Researcher: The target is a glutathione transferase from Panagrolaimus, possibly just one domain of it: MENAQIDSIFDIYKDAFKEAAGIYMWVKSPYYNQVPVFYHEIVEKQYGKLEDMKPKYDEAIEFYWPLIQKRLDKSGTGFFVSKLSWADFFLADKIETAMNLDENFEKKFPKMIEYKNRIHSEPKIQEYLKNRKESFY

The starting binder is a nanobody, numbered sequentially along its chain rather than by an antibody scheme: QVQLQESGGGLVQAGGSLRLSCAASGNSFSLPFMGWYRQAPGKEREFVAAISDKGVTAYADSVKGRFTISRDNAKNTVYLQMNSLKPEDTAVYYCASLINNYWGQGTQVTVSS

Where does it sit?

Modeller: Nothing here has been made or tested; structures and binding effects alike are predictions. The site is mostly helical, with a hydrophobic patch formed by the target's Ile23, Trp26, Val35, Pro36, Phe38, Tyr39, Ile42 and Val43. The binder covers it with all three CDR loops and with framework residues Tyr37 and Phe47. CDR2 also reaches the target's polar Glu19, Lys45 and Gln46.

Researcher: Taking that as the working design, is D53N with N100G deleterious to binding?

Modeller: Yes, it is predicted to be deleterious. In CDR2, Asn53 keeps the aspartate's hydrogen bond to the target's Gln46, and CDR3 position 100 has no steady contact before or after. The binder's Pro32 loses its packing against the target's Ile23. Glycine may loosen CDR3, but neither change can be singled out.

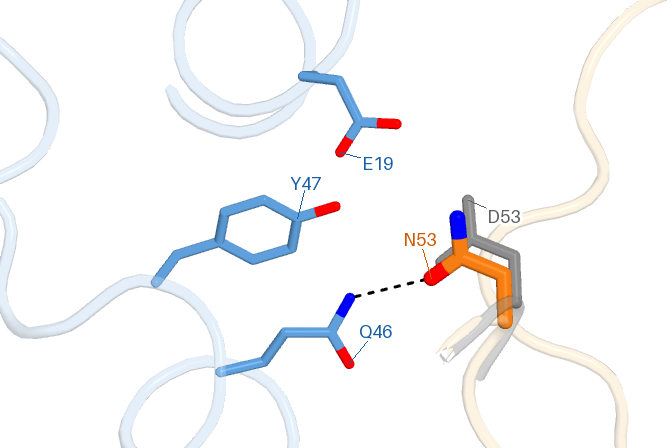
D53N beside the target's Glu19, Gln46 and Tyr47, with the old side chain gray, the new one orange and target residues blue. The close-ups each come from a single predicted structure, whose polar contacts are dashed; only those that persist from model to model count as bonds in the text.

Researcher: Does the S52M and Y59T variant bind less or more avidly than the working design?

Modeller: Far less avidly, by prediction, and no reliable pose emerges. Both changes are in CDR2, where Ser52 hydrogen-bonds to the target's Gln46 and Tyr59 only grazes its Phe38. Methionine lacks the hydroxyl and needs more room, a plausible cause, though Y59T may contribute.

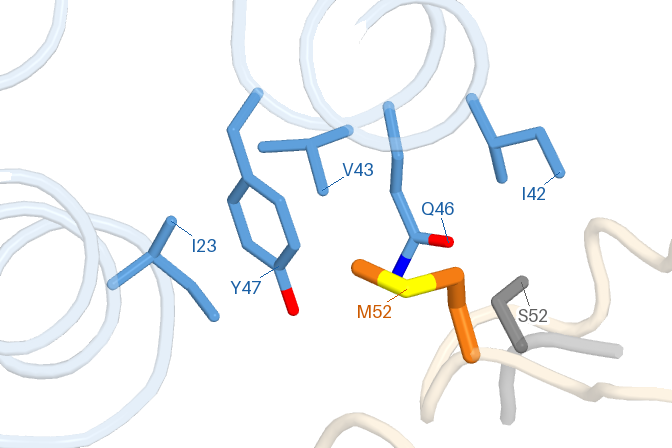
S52M with the target's Ile23, Ile42, Val43, Gln46 and Tyr47.

Researcher: Do T57V and L98N leave the target more firmly bound?

Modeller: No, less firmly in the model, and the binder sits differently. Leu98 in CDR3 lies against the target's Val35 and Tyr39, whereas Asn98 meets its Trp26. CDR2 position 57 goes from brushing the target's Ile42 to brushing its Phe38 and Tyr39. A polar amide probably suits this greasy patch poorly, although the changes are not separated.

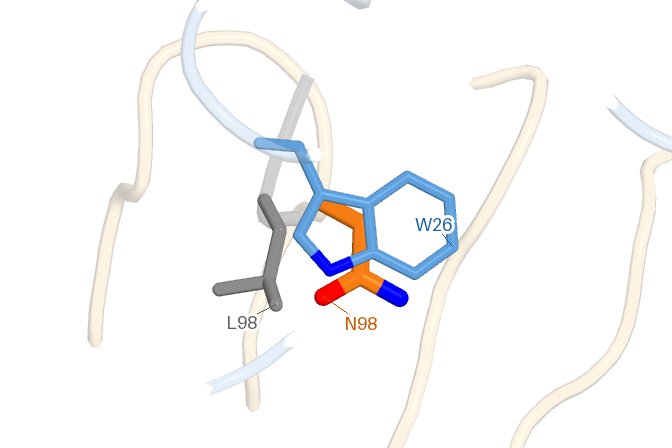
L98N near the target's Trp26, with the old binder laid onto the new pose.

Researcher: How would you classify A58V with I99M: enhancing, neutral or detrimental?

Modeller: Detrimental to predicted affinity. Val58 in CDR2 touches the target's Phe38 and Ile42, just as alanine does. Met99 in CDR3 keeps isoleucine's contact with the target's Trp26 and adds its Gly22 and Ile23, while the binder's Val56 loses the target's Lys45. The extra bulk may nudge CDR2 aside, so wider contact need not mean a better fit.

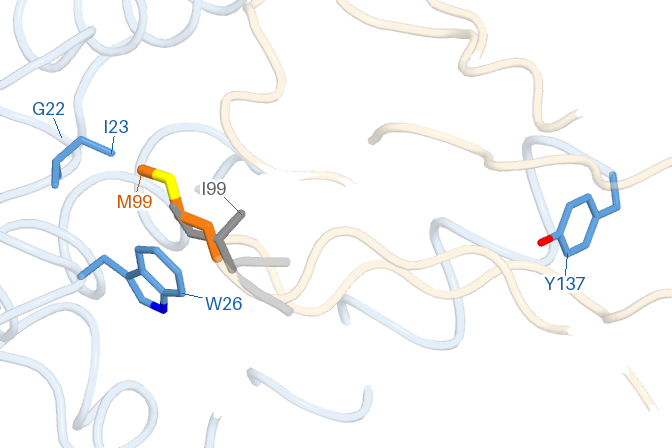
I99M with the target's Gly22, Ile23, Trp26 and Tyr137.

Researcher: Are F33L and L98V together deleterious?

Modeller: No, they are predicted to be advantageous, and both enter the working design. In CDR1, Leu33 keeps the phenylalanine's contacts with the target's Trp26, Tyr39 and Ile42 but gives up Ile23 and Val43. Val98 retains the target's Val35 and Tyr39 and gains its Trp26. Smaller hydrophobic side chains may settle more easily around these aromatic rings, but the credit belongs to the pair.

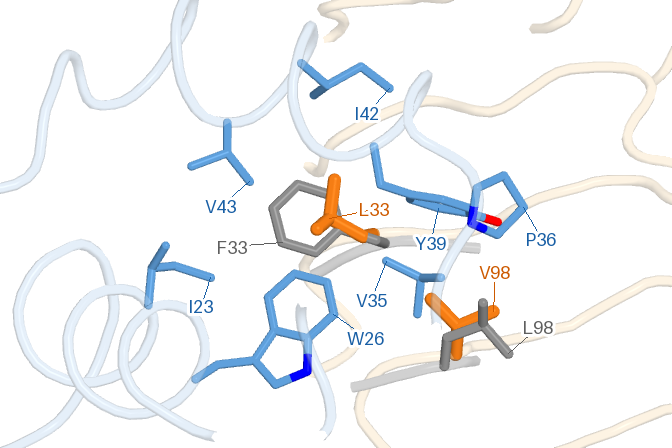
F33L and L98V with the target's Ile23, Trp26, Val35, Pro36, Tyr39, Ile42 and Val43.

Researcher: With S52A and V56I, is binding less or more avid?

Modeller: Computed binding is far less avid, with no dependable pose. Alanine removes the hydroxyl that bonds to the target's Gln46, and isoleucine enlarges CDR2's Val56, which rests on the target's Ile42 and Lys45. Either could matter, though losing the hydroxyl would also explain the design containing S52M.

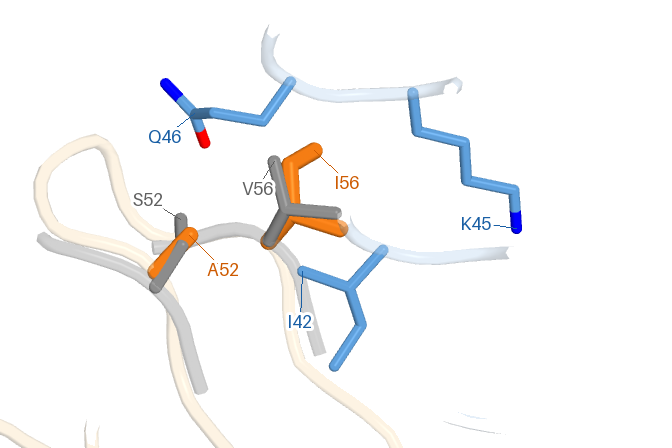
V56I and S52A with the target's Ile42, Lys45 and Gln46.

Researcher: Is the target held more firmly with D53N and N101R?

Modeller: Yes, more firmly by prediction, and both changes are carried forward. Asn53 keeps the hydrogen bond to the target's Gln46 and adds one to its Glu19, a bond that an amide can donate and a charged aspartate cannot. In CDR3, Asn101 has no steady partner, but Arg101 lies against the target's Tyr31. D53N also appears in the earlier, poorer design with N100G, where the Glu19 bond is absent, so its surroundings seem to matter.

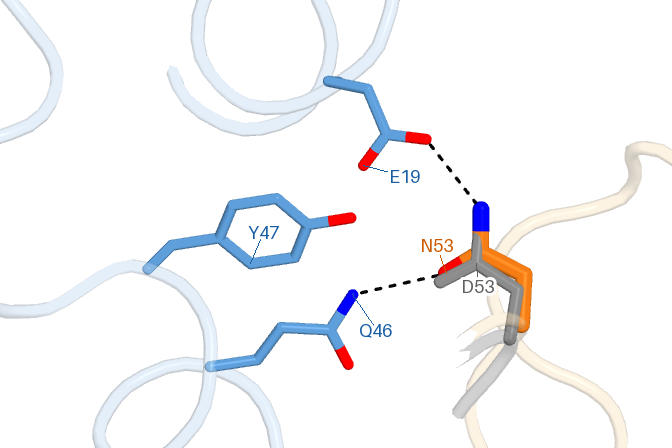
D53N with the target's Glu19, Gln46 and Tyr47.

Researcher: Is N53D with I99L enhancing, neutral or detrimental?

Modeller: Detrimental, according to the model. Asp53 keeps the target's Gln46 but loses its Glu19, while Leu99 contacts its Trp26 as isoleucine does. That supports a role for the amide at 53, although leucine's different shape may also cost something.

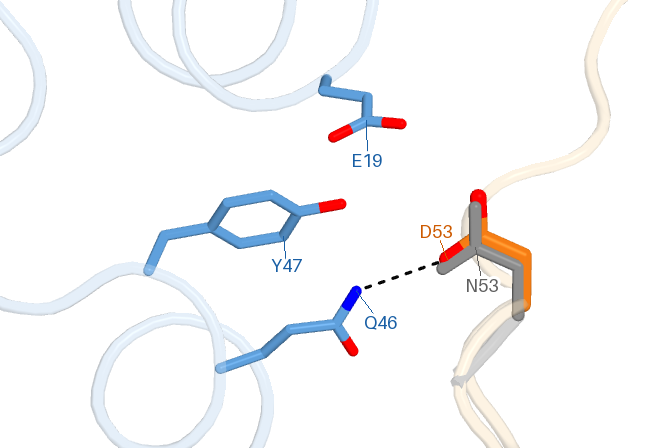
N53D with the target's Glu19, Gln46 and Tyr47.

Researcher: Does V56G harm binding?

Modeller: Yes, the predicted harm is large, and no trustworthy pose is found. Glycine removes the side chain that rests on the target's Ile42 and Lys45, and it makes CDR2 more flexible. As a lone change, it shows that position 56 matters, probably for both packing and loop shape.

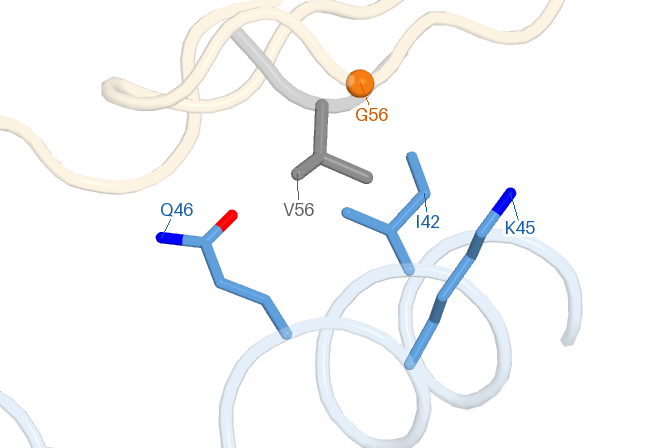
V56G with the target's Ile42, Lys45 and Gln46.

Researcher: Does the P32I variant bind less or more avidly?

Modeller: More avidly, by prediction, so Ile32 joins the working design. Pro32 in CDR1 by now only skims the target's Ile23 and Tyr47, whereas isoleucine packs against its Glu19 and Ile23. The binder's Phe29 also gains the target's Gly22 and Ile23, though Leu33 loses its Ile42. A larger hydrophobic side chain, without proline's backbone constraint, seems to let CDR1 lie closer to this part of the target.

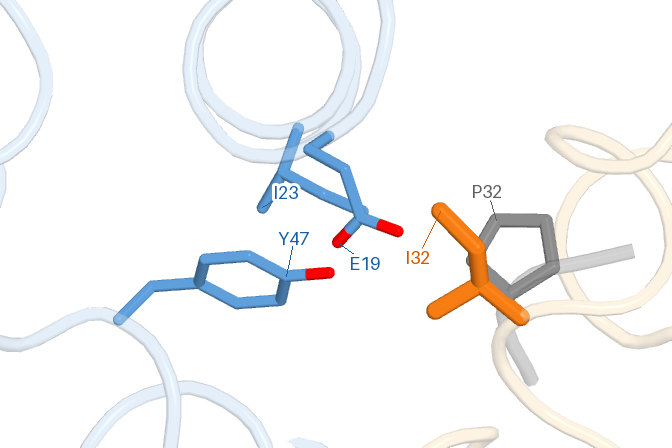
P32I with the target's Glu19, Ile23 and Tyr47.

Researcher: Does T57M give a firmer hold?

Modeller: No, the modelled hold is about as firm, and Thr57 stays. Threonine and methionine both make only glancing contact with the target's Ile42, so the longer side chain apparently finds nothing more to grip.

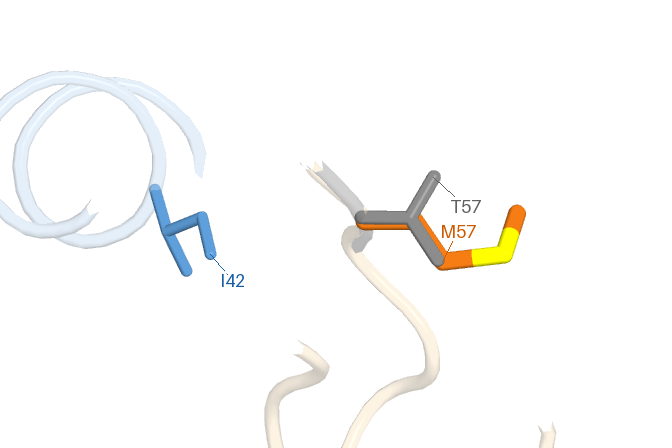
T57M near the target's Ile42.

Researcher: Which class does N53E fall into: enhancing, neutral or detrimental?

Modeller: Strongly detrimental to predicted affinity. Glu53 hydrogen-bonds to the target's Gln46 and Tyr47 but loses its Glu19, and so does the binder's Ile32. Repulsion from that acidic residue is a likely reason. Aspartate at 53 also fails to bond to Glu19, and the longer glutamate may disturb the area more.

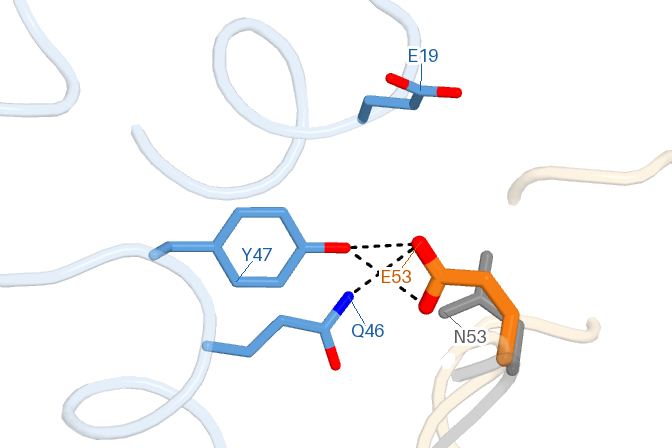
N53E with the target's Glu19, Gln46 and Tyr47.

Researcher: Is S52T deleterious?

Modeller: Yes, severely so in the prediction. Thr52 keeps the hydrogen bond to the target's Gln46 and adds packing against its Ile42 and Gln46. Elsewhere, the binder's Phe29 trades the target's Ile23 for Tyr137, Ile32 gains the target's Tyr47, and Leu33 regains its Ile42. Both framework residues, Tyr37 and Phe47, lose the target's Pro36. The added methyl seems to shift the whole fit, so position 52 probably needs serine's small size as well as its hydroxyl.

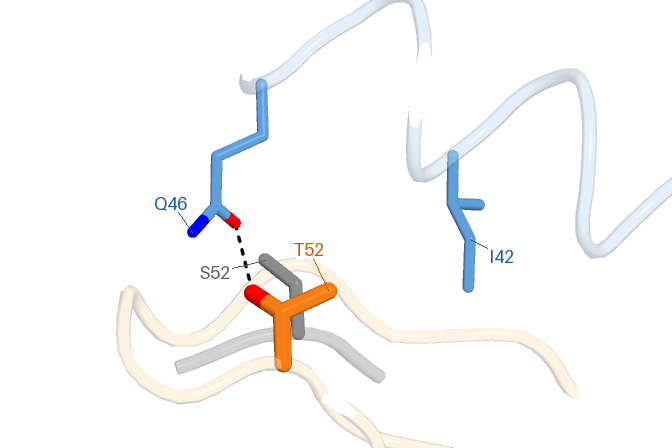
S52T with the target's Ile42 and Gln46.

Researcher: Is binding less or more avid with T57P?

Modeller: It is expected to be less avid. Pro57 grazes the target's Ile42 as threonine does, and the target's Tyr137 gains packing from the binder's Phe29 and a backbone hydrogen bond from Ile99. These contacts do not explain the decline. Since methionine is tolerated here, proline may be straining the CDR2 backbone.

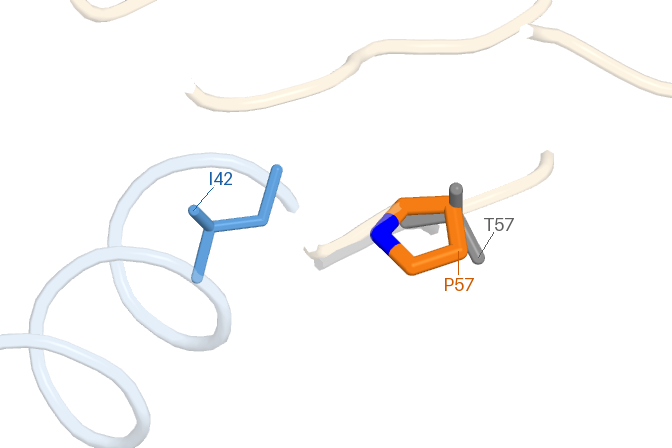
T57P near the target's Ile42.

Researcher: Do L33K and T57S leave the target more firmly bound?

Modeller: No, far less firmly by prediction, and the pose becomes uncertain. Lysine puts a charge where Leu33 nestles against the target's Trp26 and Tyr39, and burying a charge is costly. That is the likelier cause, given Thr57's marginal contact with the target's Ile42, but T57S is not cleared.

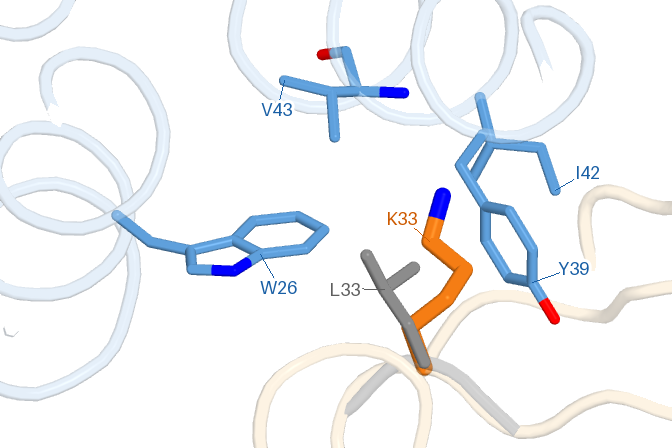
L33K with the target's Trp26, Tyr39, Ile42 and Val43, the variant laid onto the earlier design's pose.

Researcher: And A58N with V98F: enhancing, neutral or detrimental?

Modeller: Strongly detrimental in the model, with no convincing pose. Asparagine brings a larger, polar group to where Ala58 meets the target's Phe38 and Ile42. Phenylalanine may overfill the space Val98 occupies among the target's Trp26, Val35 and Tyr39. Either could be responsible.

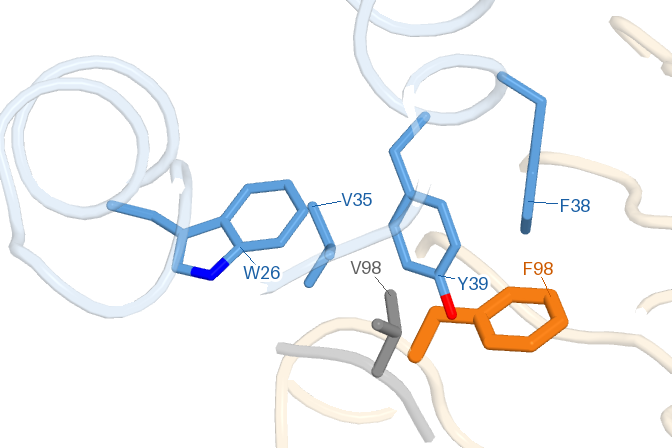
V98F with the target's Trp26, Val35, Phe38 and Tyr39.

Researcher: Which design comes out best overall?

Modeller: The one carrying P32I, F33L, D53N, L98V and N101R, which has a confidently modelled interface and is predicted to bind far better than the start.

Its sequence is: QVQLQESGGGLVQAGGSLRLSCAASGNSFSLILMGWYRQAPGKEREFVAAISNKGVTAYADSVKGRFTISRDNAKNTVYLQMNSLKPEDTAVYYCASVINRYWGQGTQVTVSS

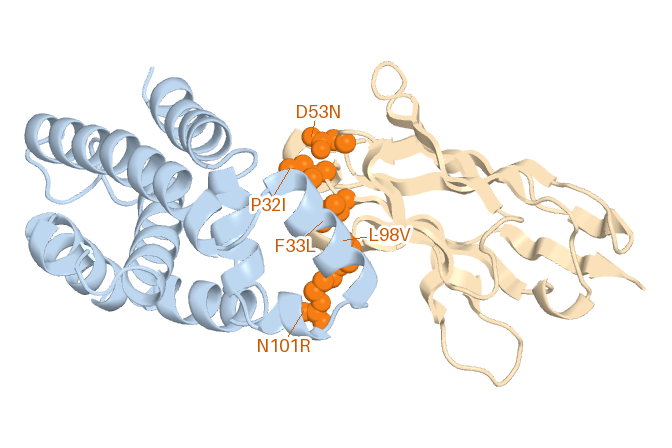
The final complex, with the target pale blue, the binder pale orange and the side chains that differ from the start as orange spheres.

Researcher: What does this target want from a binder?

Modeller: The predictions favor modest hydrophobic side chains on its central patch: the binder's Leu33, Val98 and Ile99 around the target's Trp26, and Ala58 and Val56 along its Ile42. The binder's Tyr37, Phe47 and Ala50 meet the target's Tyr39, with Tyr37 supplying a hydrogen bond. Further out, Phe29 and Ile32 cover the target's Ile23, and Arg101 lies against its Tyr31.

At the polar edge, they favor a small serine at binder position 52 for the target's Gln46, and a neutral asparagine at 53 that bonds to both Gln46 and Glu19. They disfavor acids at 53, extra bulk at 52, glycine at 56 and proline at 57. Less certainly, because those changes come in pairs, they disfavor a charge at 33, larger side chains at 58, and polar or bulky ones at 98.